Designing a Nanobody Against Pyrroline-5-Carboxylate Reductase 1

The target is pyrroline-5-carboxylate reductase 1, mitochondrial-like, from Clupeocephala. Its sequence, possibly a single domain, is: MSVGFIGAGQLTHALVKGFSAAGVIATQRITASSPDTDLPTVSGLRKMGVNLTTSNKEVVNKSDVLFLAVKPHIIPFVLDEIGPDIEDRHLIVSCAAGVTISSIEKVSLESSESRL

The binder starts as this nanobody: QVQLVESGGGVVQTGDSLMLSCTVSGHTISTGTDGWFRQTPRKQREFVAAINRKSGFTIYGNSVKGRFTVSRDNAKNMVYLRMNSLKPEDTAVYFCAVVVRPPGGSSSRNTEMYWGQGTQVTVSS

Predicted complex (target, then binder):
């Protein structure tokens, strides 16, 4: 199972940190995209072992679970770009549309339930 | 000039259903993405739903997933939002939005989003 993030900001950092701490997935199986690789959070993700790219399409192609970790107004632009690349295998999670701390915990718990 | 006009808003009760419509005029594009957003006076504009015109793929905000359905009539250049099981927290001004790419095969990242003026939905308890 590979996990992808569209967006490499603070929400992505928090989710990756939570997934790594829970032992749900190795950070090397995580891919994240950002148009700006100079941001401090991008450097932090790289140090954690996350694969980084500027290509949203690459994230989609490499991932089974896809987190849309962008500001709400960006979601239609992202869907315009990647919508044609979405396949039946993809589980899409919209992080920018009301993600809370309990939503983050719920995702981690669901992944743990499938570990056995 | 691209114009978006929402309709179908109103006052309803908790548990009711309502369908919003958005007419897009002044520009016809077979590609692009249509969306719905909503706003209350004290919060930033919240993403509700979006549909890609070409693939038909849809994305929903977490608070509306399973209750709302976005759809499109390409022939009429209209986008719809069917809202089921409405709750008081769904009370907002609902905005139609369209992401548009320039015609003529431009690969530019000069896409733009256009907004309607909004339609009020009020859900009473």
């Amino acid at each position: 199972m590979s996990v992808g993030f569209i967006g490499a900001g603070q929400l992505t950092h928090a989710l990756v940190k939570g997934f790594s701490a829970a032992g749900v997935i190795a950070t090397q199986r995580i891919t994240a995209s950002s148009p700006d690789t100079d941001l401090p959070t991008v450097s932090g993700l790289r140090k954690m072992g996350v694969n980084l790219t500027t290509s949203n399409k690459e994230v989609v192609n490499k991932s089974d679970v896809l987190f849309l970790a962008v500001k709400p107004h960006i979601i239609p632009f992202v869907l315009d770009e990647i919508g044609p690349d979405i396949e039946d295998r993809h589980l899409i999670v919209s992080c920018a549309a009301g993600v809370t701390i309990s939503s983050i915990e719920k995702v981690s718990l669901e992944s743990s339930e499938s570990r056995l | 000039q691209v114009q978006l006009v929402e309709s179908g808003g109103g006052v309803v009760q908790t548990g009711d259903s309502l369908m919003l419509s958005c007419t897009v005029s002044g520009h016809t594009i077979s590609t692009g993405t249509d969306g719905w957003f909503r706003q209350t006076p004290r919060k930033q504009r919240e993403f509700v739903a979006a549909i890609n015109r070409k693939s038909g793929f849809t994305i929903y905000g977490n608070s509306v997933k399973g209750r709302f359905t976005v759809s499109r009539d390409n022939a009429k250049n209209m986008v719809y939002l069917r809202m089921n099981s409405l709750k008081p927290e769904d009370t907002a001004v609902y905005f139609c939005a369209v992401v548009v790419r320039p015609p003529g095969g431009s690969s530019s990242r000069n896409t733009e989003m256009y907004w309607g003026q909004g339609t009020q939905v009020t859900v009473s308890s």

The target site centres on a helical stretch from Pro72 to Pro84, where hydrophobic Ile75, Pro76, Phe77 and Leu79 lie beside acidic Asp80. Strand residues Leu68, Ile92 and Ser94 and loop residue Ile86 adjoin it. Numbering is sequential along each chain, with no antibody scheme.

Every structure and binding effect described here is computed rather than measured. Each design mutates the baseline, the best nanobody so far, and is compared with it.

1. The binder's Thr33 (CDR1) rests against target Pro76, Leu79 and Asp80, hydrogen bonding to the last, while Thr111 (CDR3) touches target Phe77. Is the effect of Thr33Ile with Thr111Leu on affinity positive, negative or null? Prediction: Negative, so the baseline stays. No reliable pose emerges. Larger side chains may crowd the helix, but neither mutation is tested alone.

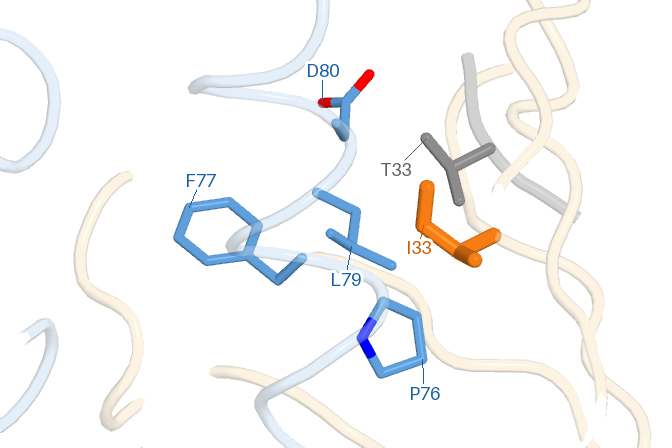
Thr33Ile with target Pro76, Leu79 and Asp80, showing the old side chain in gray, the new in orange and target residues in blue. Dashes in these pictures mark polar contacts in a single prediction; the discussion ignores those that don't recur across predictions.

2. The binder's Gly32 (CDR1) grazes target Asp80, and Ile59 (CDR2) sits against target Leu68, Ile75 and Leu79. Do Gly32Asp and Ile59Lys improve binding? Prediction: No, modelled binding weakens, and both are dropped. The nanobody cannot be placed with confidence. Aspartate may repel Asp80, and lysine would bring a charge into a hydrophobic patch.

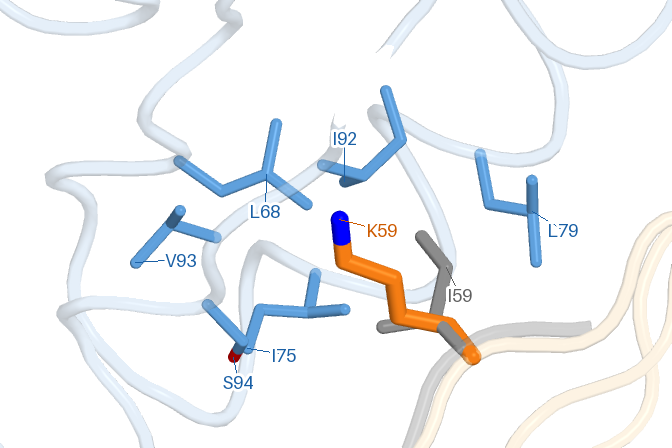
Ile59Lys overlaid on the baseline pose, with target Leu68, Ile75 and Leu79.

3. The binder's Asn52 (CDR2) touches target Leu79 and hydrogen bonds to its backbone, while Pro102 (CDR3) has no lasting contact. Is Asn52His with Pro102Leu a good or bad idea for binding? Prediction: A good idea; computed affinity rises, and this becomes the baseline. His52 gives up the hydrogen bond but spreads across target Leu79, Asp80, Gly83 and Pro84. Leu102 makes no stable contact, so the ring's wider coverage is a plausible, though unisolated, cause.

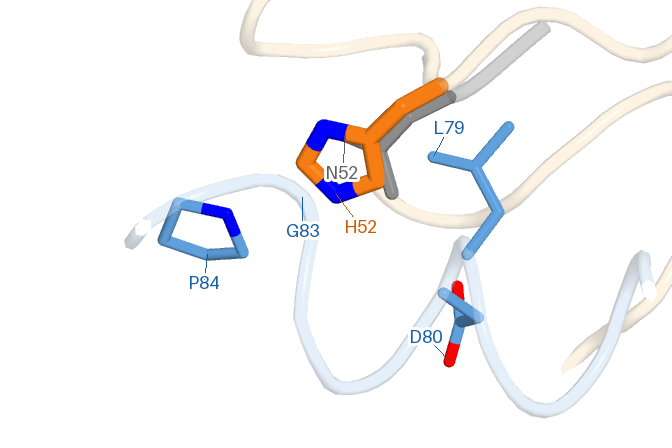
Asn52His with target Leu79, Asp80, Gly83 and Pro84.

4. The binder's Thr58 (CDR2) has no regular target partner, and Thr111 touches target Phe77. Do Thr58Ala and Thr111Pro disrupt association? Prediction: No, modelled association is about the same, and the baseline stays. Pro111 still meets Phe77, suggesting that either small side chain serves there. Elsewhere, the backbone of binder Thr33 gains a hydrogen bond to target Asp80, while framework Asn62 loses one to the backbone of target Ser94.

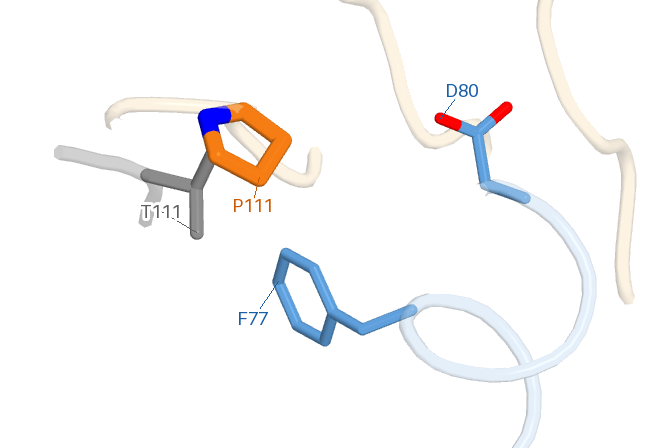
Thr111Pro with target Phe77 and Asp80.

5. The binder's Asp34 (CDR1) makes no lasting contact, while Thr111 leans on target Phe77. Which way does affinity move with Asp34Leu and Thr111Pro? Prediction: Downward, so neither is kept. The nanobody adopts a different pose in which neither new residue holds the target. Since Thr111Pro is tolerated in design 4, Asp34Leu is the likelier cause, perhaps by altering the shape of CDR1.

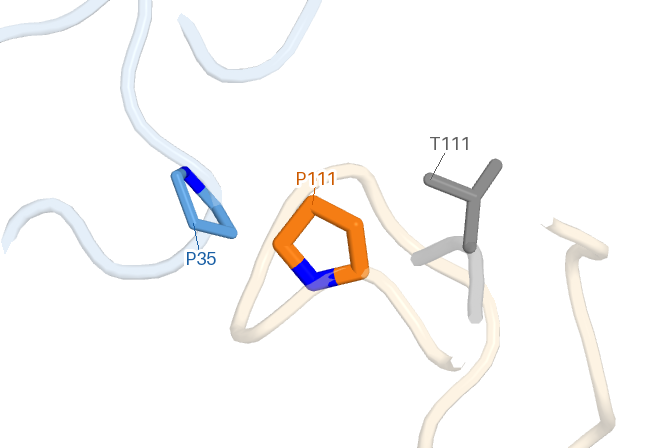
Thr111Pro with target Pro35, the baseline overlaid on the variant's pose.

6. The binder's Ile59 covers target Leu68, Ile75 and Leu79, and Arg101 (CDR3) forms a salt bridge with target Asp80. True or false: the Ile59Ser, Arg101Thr variant binds less tightly than the baseline? Prediction: True; it is expected to bind far less tightly and is discarded. No dependable pose results. Serine offers little hydrophobic surface and threonine has no charge, so two anchors are probably lost together.

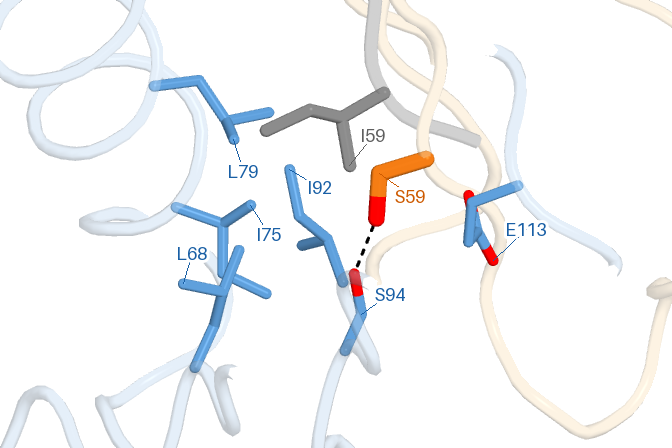
Ile59Ser with target Leu68, Ile75, Leu79 and Ile92.

7. The binder's Thr33 meets target Pro76, Leu79 and Asp80. In CDR3, Thr111 and Met113 touch target Phe77, and Met113 also reaches Pro76. What is the effect of Thr33Arg, Thr111Ala and Met113Trp on affinity? Prediction: Strongly negative, leaving the baseline in place. The binding geometry is uncertain. Arginine and tryptophan may be too bulky against the helix, while alanine offers Phe77 less surface.

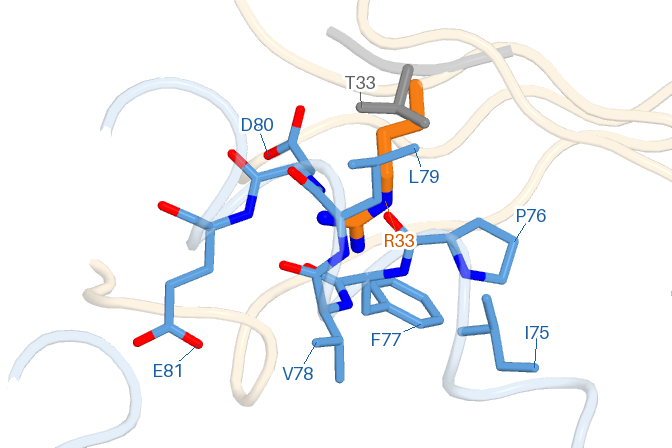
Thr33Arg overlaid on the baseline pose, with target Pro76, Leu79 and Asp80.

8. In the binder's CDR2, Ala50 brushes target Leu79 and Ser55 brushes target Gly83. Do Ala50Lys and Ser55Lys make the nanobody bind better? Prediction: No, computed binding is much worse, and both are dropped. No convincing pose is found. Light contact need not mean spare room, and a long, charged lysine may fit poorly beside Leu79.

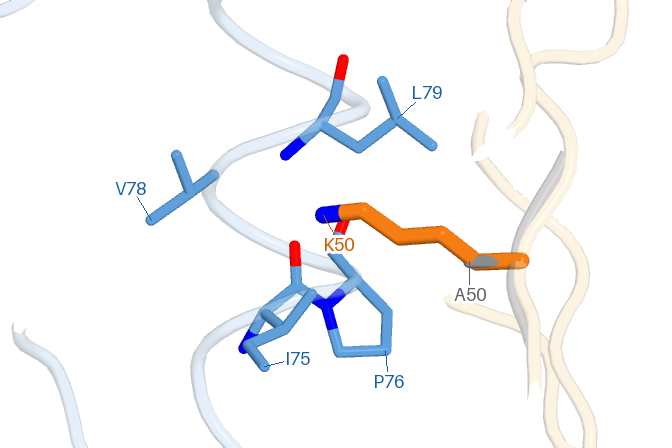
Ala50Lys overlaid on the baseline pose, with target Ile75, Pro76 and Leu79.

9. In the binder's CDR1, Thr31 has no stable contact, Gly32 grazes target Asp80, and Thr33 hydrogen bonds to Asp80 while lying against the helix. Are Thr31Val, Gly32Thr and Thr33Val good or bad for binding? Prediction: Good; modelled affinity rises, and all three enter the baseline. Val31 remains unengaged, Thr32 hydrogen bonds to Asp80, and Val33 keeps the contacts with target Pro76, Leu79 and Asp80 without the hydrogen bonds. Binder His52 no longer touches Asp80. Valine is about threonine's size, so it may preserve the fit while Thr32 takes over the polar role.

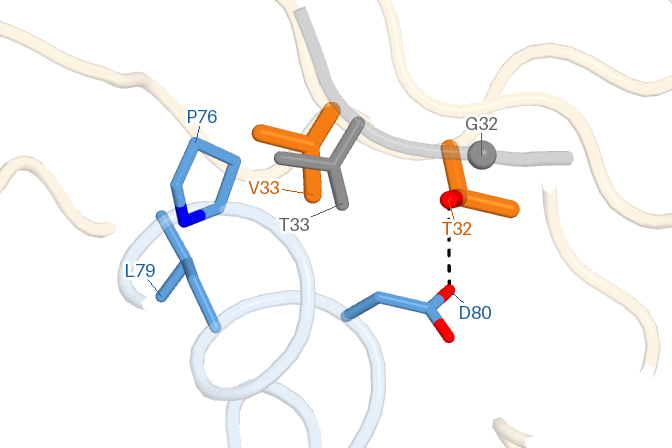
Gly32Thr and Thr33Val with target Pro76, Leu79 and Asp80.

10. The binder's Thr32 hydrogen bonds to target Asp80, and Phe57 (CDR2) lies against target Ile86 and Ile92. Do Thr32Met and Phe57Asp disrupt association? Prediction: Yes, modelled association is severely disrupted, and the baseline stays. No pose is trustworthy. Methionine lacks threonine's hydroxyl, and a carboxylate is probably a poor partner for two isoleucines.

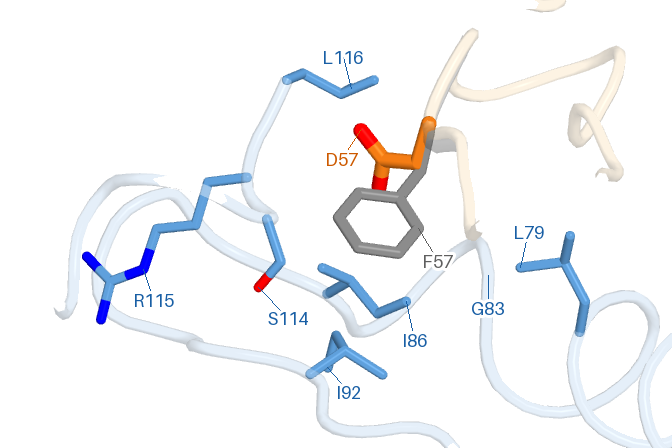
Phe57Asp overlaid on the baseline pose, with target Leu79, Ile86 and Ile92.

11. The binder's Thr32 and Arg101 both hold target Asp80, by a hydrogen bond and a salt bridge respectively. Where does affinity go with Thr32Tyr and Arg101Tyr? Prediction: Steeply downward, so neither is kept. The complex has no reliable arrangement. Losing the positive charge and crowding Asp80 with two large rings could both contribute.

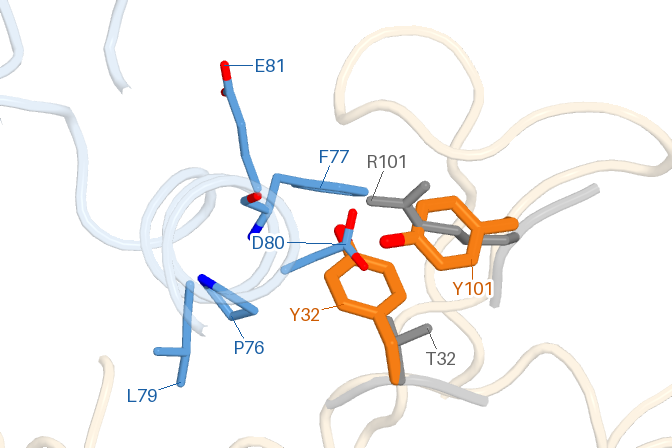
Thr32Tyr and Arg101Tyr overlaid on the baseline pose, with target Phe77, Asp80 and Glu81.

12. In the binder's CDR2, Ile51 skims target Leu79, His52 covers target Leu79, Gly83 and Pro84, and Phe57 meets target Ile86 and Ile92. True or false: Ile51Met, His52Ser and Phe57Leu together loosen binding? Prediction: True; computed binding is far weaker, and the baseline stays. The pose shifts: on the target, Met51 now skims Pro76, Ser52 hydrogen bonds to Asp80, and Leu57 touches Pro76 and Leu79. Binder Asn62 loses its bond to target Ser94. The two rings may have helped hold CDR2 in position.

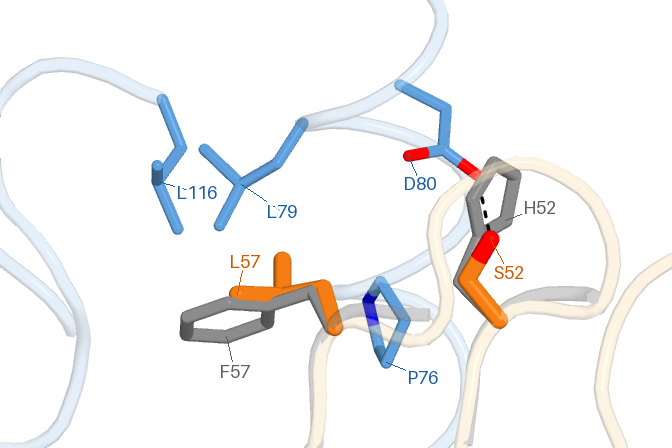
His52Ser and Phe57Leu with target Pro76, Leu79 and Asp80, the baseline overlaid on the variant's pose.

13. The binder's Phe57 touches target Ile86 and Ile92, and Ile59 touches target Leu68, Ile75 and Leu79. Is the effect of Phe57Tyr with Ile59Trp on affinity positive, negative or null? Prediction: Strongly negative, and both are dropped. Placement is uncertain. This hydrophobic patch may have no room for tryptophan, or no partner for tyrosine's hydroxyl.

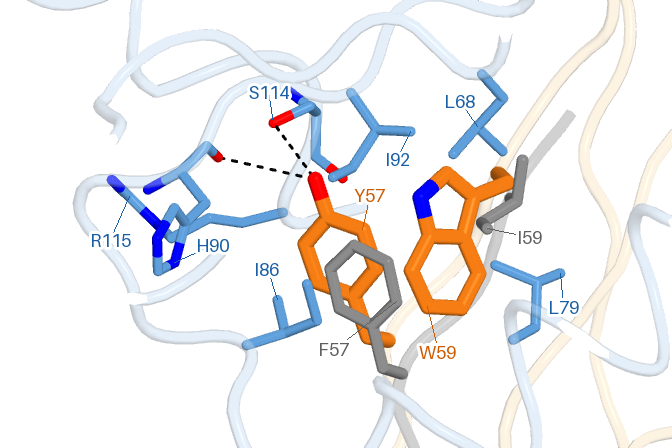
Phe57Tyr and Ile59Trp with target Leu68, Leu79, Ile86 and Ile92.

14. The binder's Ile29 (CDR1) has no lasting contact, and Ser55 brushes target Gly83. Do Ile29Ser and Ser55Thr improve binding? Prediction: Yes, modelled binding goes up, and this becomes the baseline. Ser29 remains unengaged, while Thr55 lightly touches target Gly83 and Pro84. So small a change in contacts does not clearly explain the gain.

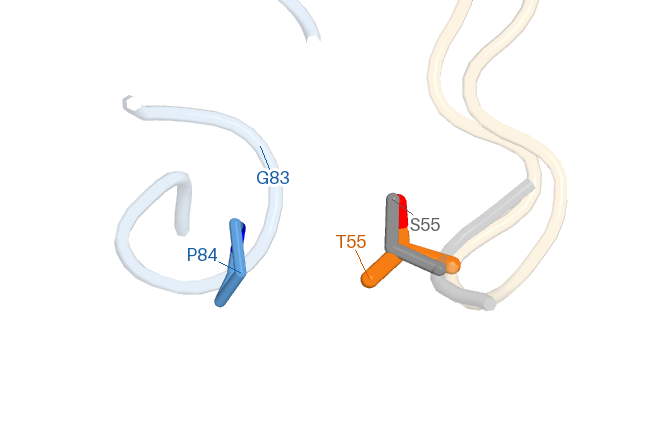
Ser55Thr with target Gly83 and Pro84.

15. The binder's Val33 nestles against target Pro76, Leu79 and Asp80, while Thr58 has no regular partner. Is Val33Lys with Thr58Val a good or bad idea? Prediction: A bad idea; computed binding drops sharply, and the baseline stays. No credible pose emerges. Lysine could in principle pair with Asp80, but this position appears to need a compact side chain, consistent with the isoleucine and arginine designs.

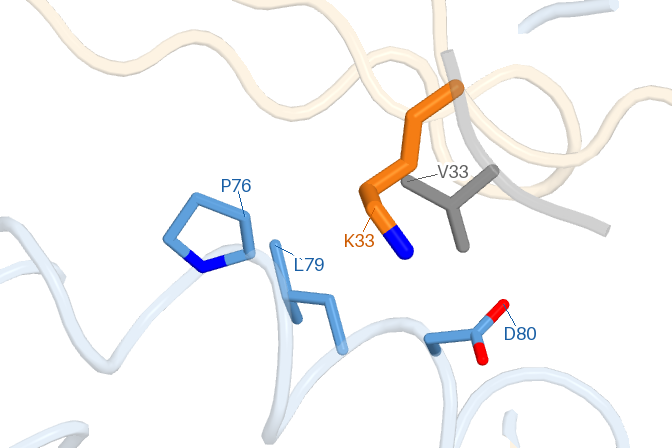
Val33Lys with target Pro76, Leu79 and Asp80.

16. The binder's Thr58 still lacks a stable contact, and Thr111 still touches target Phe77. Do Thr58Ala and Thr111Pro disrupt association in the current baseline? Prediction: No, modelled association is essentially unaffected, and neither is adopted. Ala58 stays unengaged and Pro111 keeps the Phe77 contact, which probably explains the similarity.

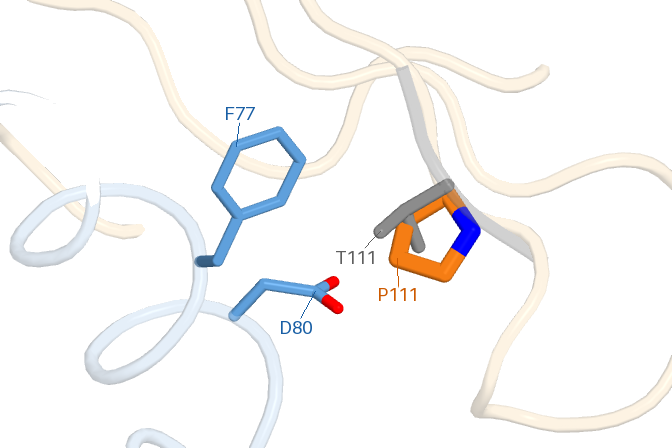
Thr111Pro beside target Phe77 and Asp80.

Design 14 is the best overall, carrying Ile29Ser, Thr31Val, Gly32Thr, Thr33Val, Asn52His, Ser55Thr and Pro102Leu. It is predicted to bind far better than the starting nanobody, with moderate confidence in its interface. Its sequence is: QVQLVESGGGVVQTGDSLMLSCTVSGHTSSVTVDGWFRQTPRKQREFVAAIHRKTGFTIYGNSVKGRFTVSRDNAKNMVYLRMNSLKPEDTAVYFCAVVVRLPGGSSSRNTEMYWGQGTQVTVSS

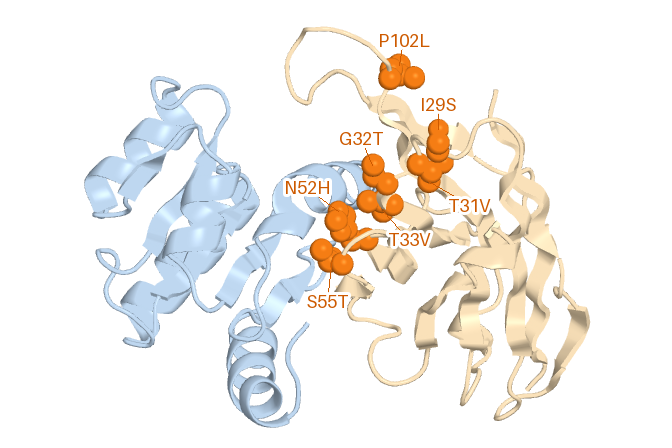
The final complex, with the target in pale blue, the binder in pale orange and side chains that differ from the start as orange spheres.

The predictions favor a binder that covers the target's hydrophobic surface with closely sized side chains. Compact Val33 fits against target Pro76 and Leu79, the His52 ring spans target Leu79, Gly83 and Pro84, aromatic Phe57 meets target Ile86, and aliphatic Ile59 meets target Leu68, Leu79 and Ile92. Binder Val99, Thr111 and Met113 surround target Phe77, with proline also tolerated at 111. In the framework, which is never mutated, Phe37 and Phe47 cover the region around target Pro72, while Tyr60 and Asn62 hydrogen bond with target Ser94.

They also favor polar partners for target Asp80: a small hydrogen bond donor at binder position 32 and a positive charge at 101. Because mutations come in groups, the choices to avoid are inferences. They are long or charged side chains at binder positions 33 and 50, leucine at 34, charge or a marked change in size at 57 and 59, and removal of the partners of Asp80.